A phenylalanine lay amid the binding site, on a strand of the target, a family I36 peptidase inhibitor from Actinomycetes. A 92-residue minibinder paired its fifth strand with that strand and also touched a neighbouring loop. All structures and effects described here came from computation, not experiment.

Target sequence: MRSRTLSVAFGTAIMMGGAIFGAAPAQAAGCPADSLCLYNDTDYEGIEYDFRSRLGCITLNAVLNGQANDRASSLYNNTGLVQRLYQDYEEGGKYIKISPGQAYADLRSIGIWNADHSYAGVNTFNDRISSFCGSNS

Starting binder: EKVSYTITSKNGTTTETLTVESKKLIIEYTLKVSKNSNGKKRFEITHKYTLKKTGKSFEETLRHESDNFDPSPYYMEDIDEDSDSIVERLSQ

Computed backbone of the complex, before any changes:
């Protein structure tokens, strides 16, 4: 039995795009517990970058030789923390806000917040993430 | 600045570890290469950052399954001065 049969079934569902709220998407099941997982391709494909849950912030260019910086096209927040993922280093610029358990198969269409915390609407955040912060709220 | 390197192979998994000691940090780069159930190469790369002054640490990991993946950009980090961002994160 080959895993290709399973992938075909889930591939169709993923092509619809948008956020998946609640249960973990099947294709992101490899994301470890208590981790924020960023994927360099849509639909939770490609290289998986696993960031353990912790309060506070990191600039992606400072870890993993900068290789995760500006690479994310999908993500899964498998932590108990709210994750704010910013377009610029050191929590700069616009950001997306990902609740515990949220997954997005395609960051080209996601709700974006301005630096002043006003809602900026739906637009692309694909290949934009340069820093992120975990918090309880 | 000190550098040490080890490589071991056990039960089909090769583990390479490079440890770099800089002024404020100890950075441990670990590359694990194995095979998944389909025989495709599986890579797991971990960078562990430790603040020498306090012993506090954190680590970040990436994973990829591919026969055509080149792990060298992720494993062989430029041996540079301490990252202010990492030191600040570990100092909080």
């Amino acid at each position: 039995m080959r895993s290709r049969t399973l992938s075909v079934a889930f591939g169709t569902a993923i092509m619809m795009g948008g956020a998946i709220f609640g249960a973990a998407p099947a294709q992101a099941a490899g994301c470890p517990a208590d981790s924020l997982c960023l994927y360099n391709d849509t639909d939770y494909e490609g290289i998986e970058y696993d960031f353990r849950s912790r309060l506070g912030c990191i600039t992606l260019n400072a870890v993993l030789n900068g290789q995760a910086n500006d690479r994310a096209s999908s993500l899964y927040n498998n932590t108990g923390l709210v994750q704010r993922l910013y377009q610029d280093y050191e929590e700069g610029g616009k950001y997306i806000k990902i609740s515990p358990g949220q997954a997005y198969a395609d960051l080209r269409s996601i709700g974006i917040w301005n630096a002043d915390h006003s809602y900026a609407g739906v637009n692309t955040f694909n290949d934009r993430i340069s820093s992120f912060c975990g918090s309880n709220s | 600045e000190k550098v040490s390197y080890t490589i071991t192979s056990k039960n089909g998994t090769t583990t390479e570890t490079l440890t770099v000691e800089s002024k404020k940090l100890i950075i441990e780069y670990t590359l694990k290469v194995s095979k998944n159930s389909n025989g495709k190469k599986r890579f797991e790369i971990t960078h562990k950052y430790t603040l020498k002054k306090t012993g506090k640490s954190f680590e970040e990991t990436l994973r990829h399954e591919s026969d055509n993946f080149d792990p060298s950009p992720y494993y062989m980090e430029d041996i540079d001065e301490d990252s202010d961002s990492i030191v600040e994160r570990l100092s909080q």

Each candidate was made from the best design so far, the incumbent. The first carried Leu62Arg/Pro73Lys/Tyr74Ile/Glu77Arg. Binder Leu62, on the pairing strand, had rested against target Ile47 and Tyr49, while the three loop residues had met target Asn65 or Gln67. The swaps rendered the binder far less potent in predicted binding. No reliable pose emerged, possibly because a charge had replaced a hydrophobic contact.

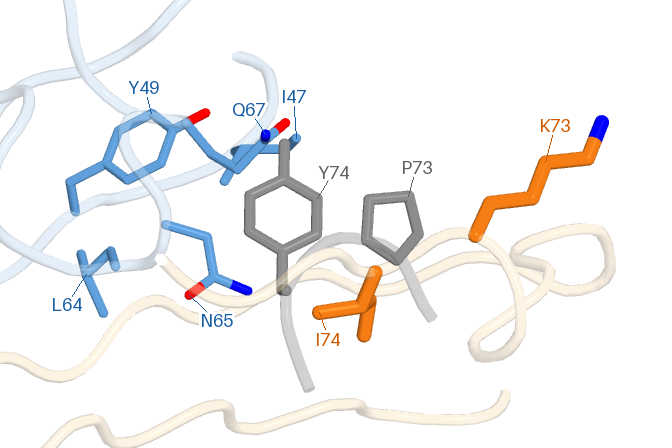
Tyr74Ile and Pro73Lys are overlaid on the earlier pose near target Asn65 and Gln67, with old side chains gray, new ones orange and target residues blue. Here and below, any dashes link polar atoms that lie close in one sampled model; the text counts only contacts that most of the models share.

His64Glu/Pro73Lys replaced a strand histidine lying against target Gly46 and Ile47, and the proline whose backbone hydrogen-bonded to target Asn65. Following these swaps, the binder was predicted to bind much more weakly. It could not be placed with confidence, so repulsion from nearby target Glu48 remained a guess.

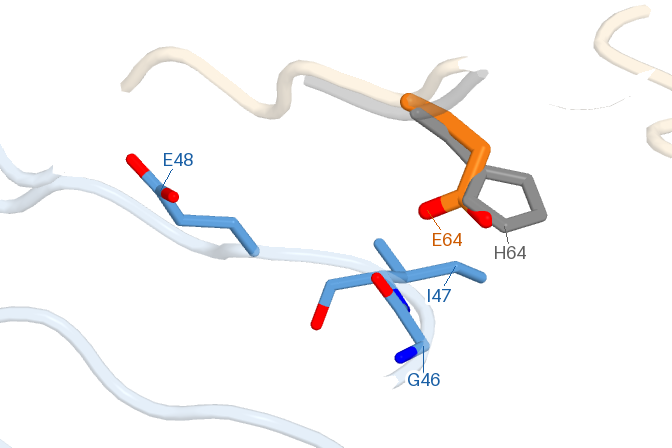
His64Glu is overlaid on the earlier pose beside target Gly46, Ile47 and Glu48.

In Glu60Val/Arg63Leu/Phe69Gly/Tyr74Phe, the strand glutamate had touched target Phe51, Val63 and Leu64, and the arginine had formed salt bridges with target Glu48 and Asp50. The loop aromatics had met target Ile47 and Gln67. With these swaps in place, the modelled binder badly underperformed the incumbent. Its pose was uncertain, and losing the salt bridges was one plausible cause.

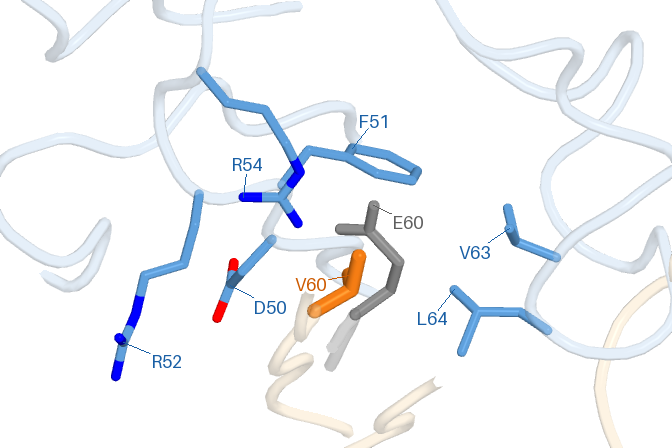
Glu60Val is overlaid on the earlier pose near target Phe51, Val63 and Leu64.

Phe58Leu/Leu62Asn/Pro73Lys/Glu77Tyr altered strand contacts with target Val63, Ile47 and Tyr49, and loop contacts with target Asn65. It left the binder far less potent in the prediction, with no dependable pose. A small polar asparagine may have covered target Ile47 and Tyr49 poorly.

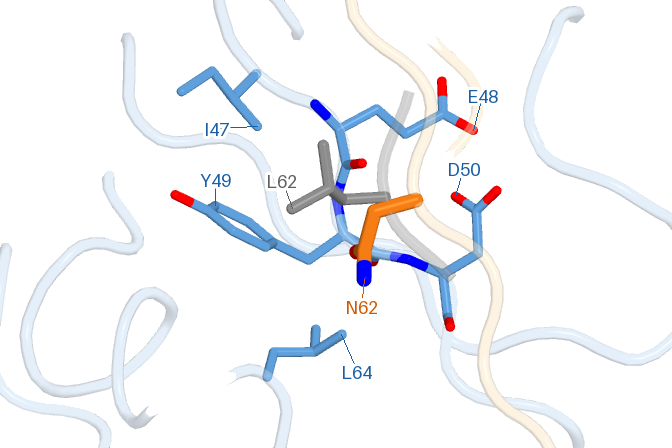
Leu62Asn is overlaid on the earlier pose facing target Ile47 and Tyr49.

Pro73Lys/Glu77Leu changed just two loop residues, both touching target Asn65. Afterwards, computed binding was much weaker, and the pose again unresolved. Every candidate with Pro73Lys had fared this way, casting suspicion on the lysine, although it was never tested alone.

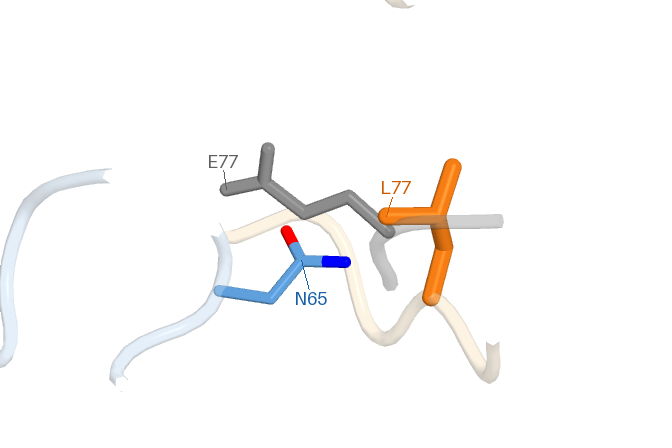
Glu77Leu is overlaid on the earlier pose beside target Asn65.

Glu60Ser/Tyr74Phe replaced the glutamate against target Phe51, Val63 and Leu64, and the tyrosine against target Gln67. With both in place, the binder outperformed the incumbent in the prediction and succeeded it. Ser60 still touched target Phe51 and Leu64, and binder Glu59 gained a backbone hydrogen bond with target Arg52, though binder Tyr49 and Phe69 lost contacts. Removing a charge from a hydrophobic patch probably helped.

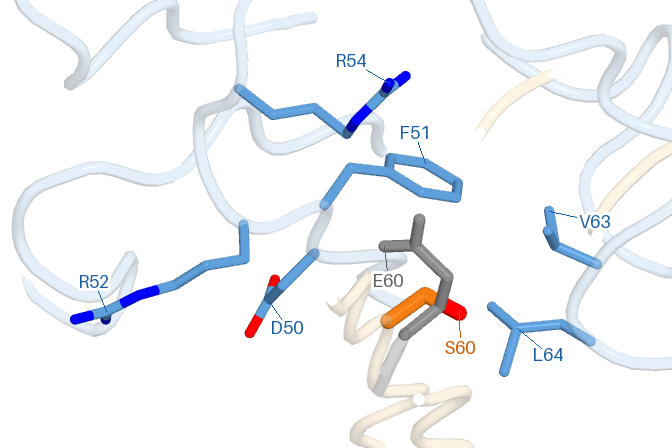
Glu60Ser is shown with target Phe51, Arg52, Val63 and Leu64.

Ser60Leu/Phe74Tyr exchanged that serine, beside target Phe51 and Leu64, and restored the tyrosine at target Gln67. It rendered the binder more potent in predicted binding and was kept. Leu60 also reached target Val63, and binder Glu77 hydrogen-bonded to the backbone of target Leu64. This incumbent differed from the start only by Glu60Leu, isolating the benefit of a nonpolar side chain over the acid.

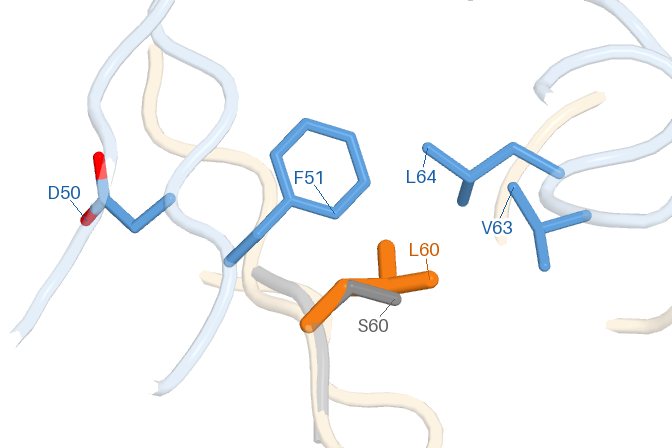
Ser60Leu is shown with target Phe51, Val63 and Leu64.

Next came Ser57Lys/Phe58Tyr/Pro73Asn/Glu77Arg. The serine had grazed target Arg54, the phenylalanine had lain against target Phe51, Arg54 and Ile58, and the loop pair had bonded to target Asn65 and Leu64. Following the swaps, predicted binding was far weaker. Tyr58 missed target Phe51, both loop hydrogen bonds vanished, and pairing with target Arg52 was lost, suggesting damage in several places.

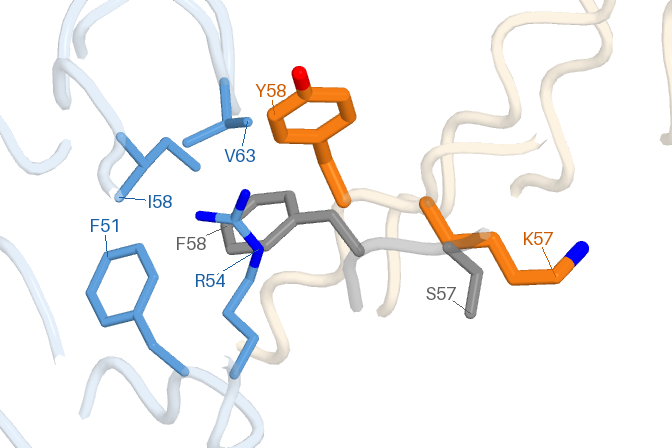
Phe58Tyr and Ser57Lys are shown with target Phe51, Arg54 and Ile58.

Glu77Ser/Arg89Leu removed the loop glutamate at target Leu64 and Asn65, and a helix arginine that touched target Cys57 and formed a salt bridge with target Glu91. So modified, the binder roughly matched the incumbent in computed binding and was not adopted. Ser77 only brushed target Asn65, while Leu89 kept a backbone bond to target Arg54 and leaned on it and Cys57. The salt bridge appeared dispensable.

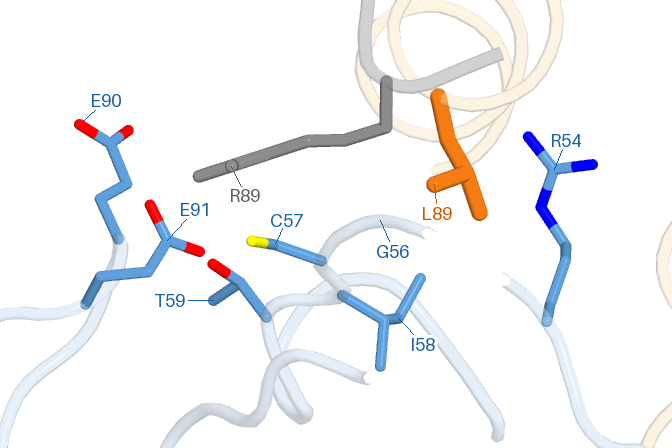
Arg89Leu is shown with target Arg54, Cys57 and Glu91.

Tyr49Asn/Leu60Ala shrank a fourth-strand tyrosine that scarcely reached target Val63, and the leucine on target Phe51, Val63 and Leu64. The pair made the binder more potent in the prediction and was carried forward. Ala60 kept those partners, Asn49 made no lasting contact, and binder His47 gained target Val63 and a hydrogen bond to the Leu64 backbone. Smaller side chains may have let the target loop settle closer.

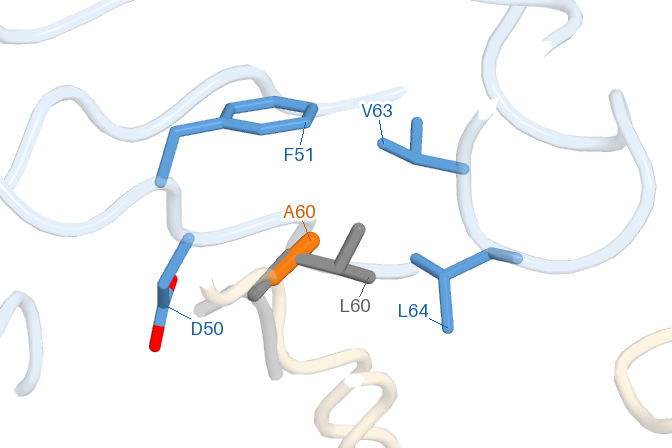
Leu60Ala is shown with target Phe51, Val63 and Leu64.

Leu62Phe/Arg89Lys replaced the leucine on target Ile47, Tyr49 and Leu64, and the arginine at target Arg54, Cys57 and Glu91. Following this, the binder was expected to bind more weakly. Phe62 kept the same partners and Lys89 paired with target Glu90 and Glu91, but the pose moved and binder Phe69 left target Ile47. The rigid ring may have fitted less easily.

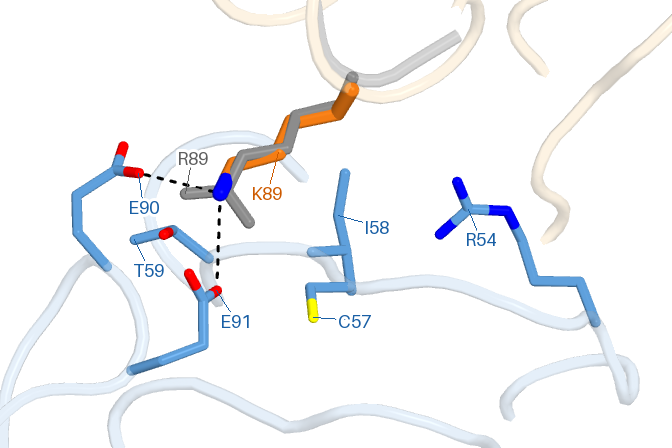
Arg89Lys is shown with target Arg54, Ile58, Glu90 and Glu91.

Ile45Thr/Ile86Val trimmed a fourth-strand residue grazing target Leu64 and a helix residue resting on target Ala62. With these in place, the modelled binder underperformed the incumbent. Thr45 still grazed its partner, but Val86 hardly reached Ala62 and binder Leu62 lost target Leu64, suggesting looser hydrophobic packing.

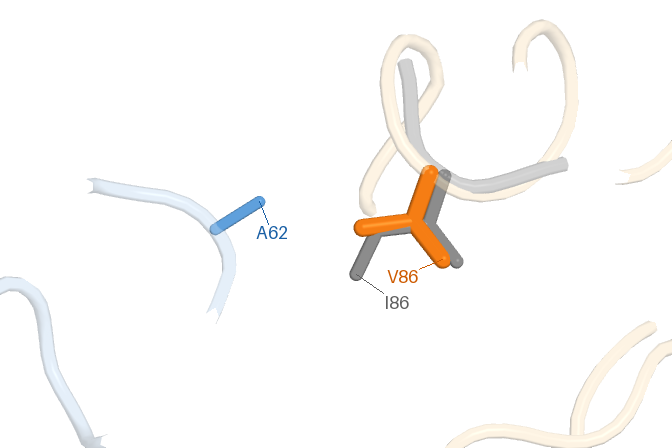
Ile86Val is shown with target Ala62.

Leu62Glu/His64Tyr changed two strand residues covering target Ile47, the leucine also meeting target Tyr49 and Leu64. It rendered the binder far less potent in predicted binding, with no trustworthy pose. As with arginine and asparagine earlier, a polar side chain at binder position 62 probably suited this greasy surface badly.

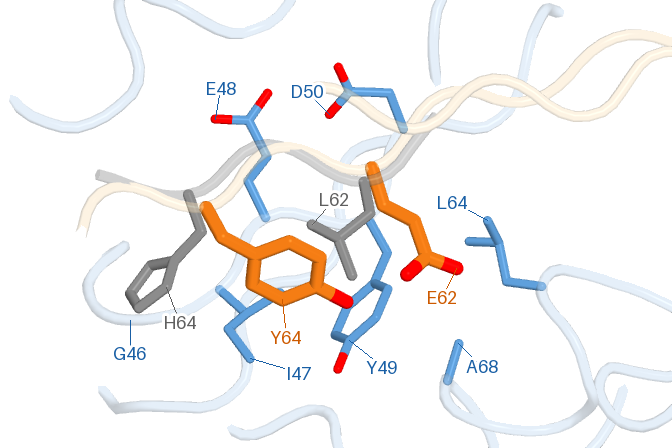
Leu62Glu and His64Tyr are overlaid on the earlier pose near target Ile47, Tyr49 and Leu64.

His47Gln/Leu62Met/Pro73Ile/Arg89Gln spanned the interface. On the target, the histidine had met Val63 and Leu64, the leucine Ile47, Tyr49 and Leu64, the proline Asn65, and the arginine Arg54, Cys57 and Glu91. Following these swaps, the binder was predicted to bind more strongly and became the incumbent. Gln47 kept the hydrogen bond to target Leu64, Met62 covered target Ile47 and Tyr49, Ile73 added target Gln67, and Gln89 lay against target Ile58 and Thr59. Binder Asn49 now bonded to the backbone of target Ala62, and binder Tyr74 to target Tyr49. No single swap could claim the credit.

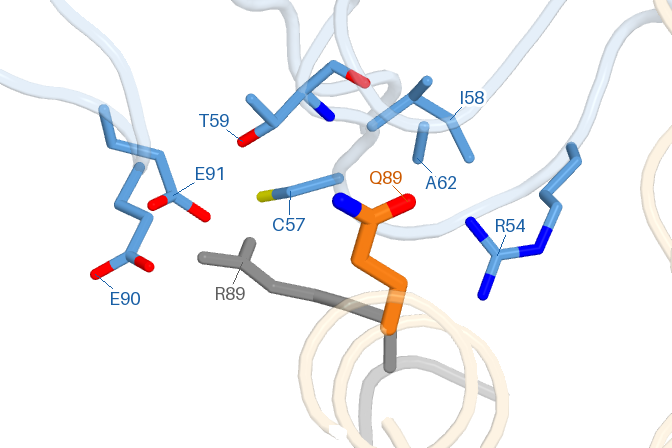
Arg89Gln is shown with target Arg54, Ile58 and Thr59.

Phe58Pro/Tyr74Phe removed a ring nestled among target Phe51, Arg54, Ile58, Val63 and Phe132, and the hydroxyl of the tyrosine bonded to target Tyr49. With both in place, the binder fell far short of the incumbent in the prediction. Pro58 merely skimmed target Arg54 and Ile58, and Phe74 lost the bond to Tyr49. Proline, a poor strand residue, seemed the likelier cause, since Tyr74Phe had once accompanied a gain.

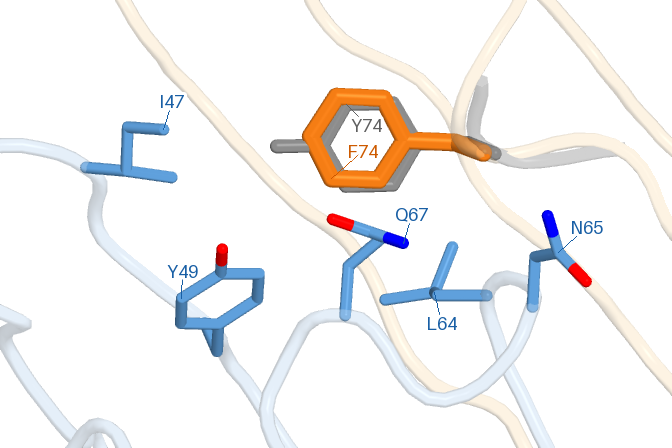
Tyr74Phe is shown with target Tyr49, Asn65 and Gln67.

In Gln47Glu/Ala60Glu/Phe69Thr/Ile86Leu, the first two residues had engaged target Val63 and Leu64, the alanine also Phe51, while the others had grazed target Ile47 and Ala62. The swaps left the binder far less potent in computed binding. Leu86 gained packing and Glu60 formed a salt bridge with target Arg54, but Thr69 lost touch, the pose moved and pairing with target Arg52 broke. Two acids on the hydrophobic patch probably outweighed the gains.

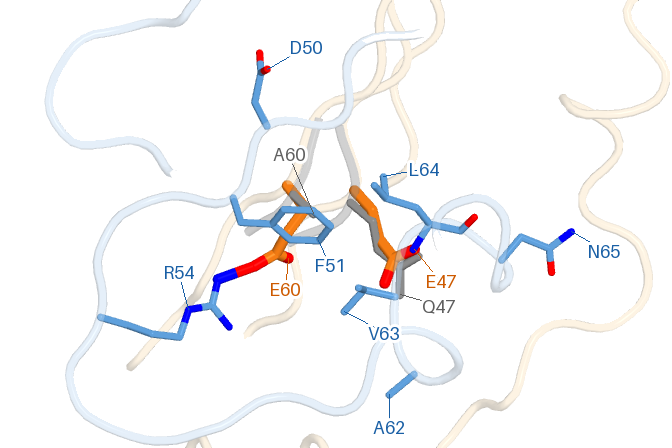
Ala60Glu and Gln47Glu are shown with target Phe51, Arg54, Val63 and Leu64.

Asn49Tyr/Tyr74Phe changed residues hydrogen-bonded to the backbone of target Ala62 and to target Tyr49. Afterwards, predicted binding was weaker. Both bonds disappeared, the binder shifted, and its new tyrosine only brushed target Ala62 and Val63. Those bonds may have helped hold the pose.

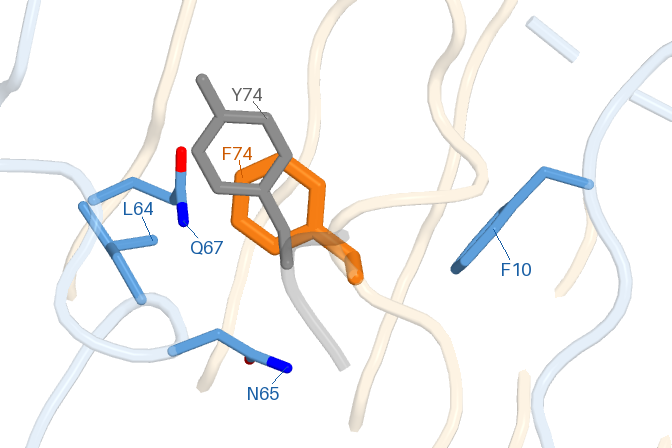
Tyr74Phe is shown near target Leu64, Asn65 and Gln67, with the old binder overlaid on the new pose.

Phe58Tyr/Arg63Phe altered the ring by target Phe51 and Phe132, and the arginine paired with target Glu48 and Asp50. With these in place, the modelled binder underperformed the incumbent. Tyr58 lost both target phenylalanines, while Phe63 kept the backbone pairing without the salt bridges. Either loss could have been responsible.

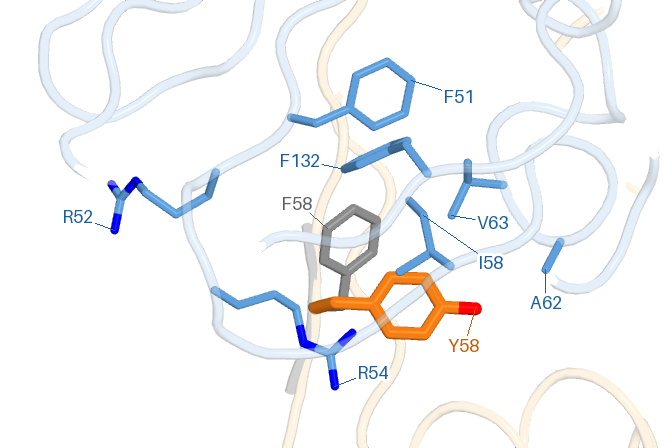
Phe58Tyr is shown with target Phe51, Arg54, Ile58 and Phe132.

The best design overall carried His47Gln/Tyr49Asn/Glu60Ala/Leu62Met/Pro73Ile/Arg89Gln. It had a confidently modelled interface and was predicted to bind far better than the start.

Final binder: EKVSYTITSKNGTTTETLTVESKKLIIEYTLKVSKNSNGKKRFEITQKNTLKKTGKSFEATMRHESDNFDPSIYYMEDIDEDSDSIVEQLSQ

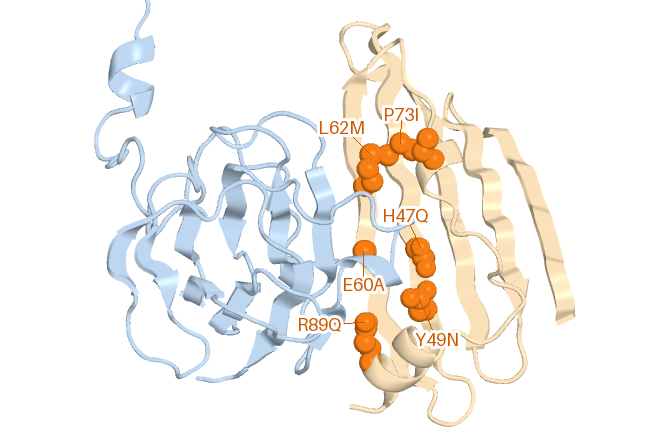
The final complex is shown with the target pale blue, the binder pale orange and side chains that differ from the start as orange spheres.

The predictions favored a binder strand whose positions 59, 61 and 63 paired backbone to backbone with target Arg52, Asp50 and Glu48. Along it they favored phenylalanine at 58, an uncharged residue such as alanine at 60, a flexible hydrophobe such as methionine or leucine at 62, and arginine at 63 facing the target's acids. Around the strand, the preferred binder offered hydrogen bonds from Gln47, Asn49 and Tyr74 and packing from Ile73 and Gln89, with no need for a charge at 89. Although most of the evidence came from combined swaps, the predictions argued against an acid at binder position 60, polar or aromatic residues at 62, tyrosine or proline at 58, and lysine at 73.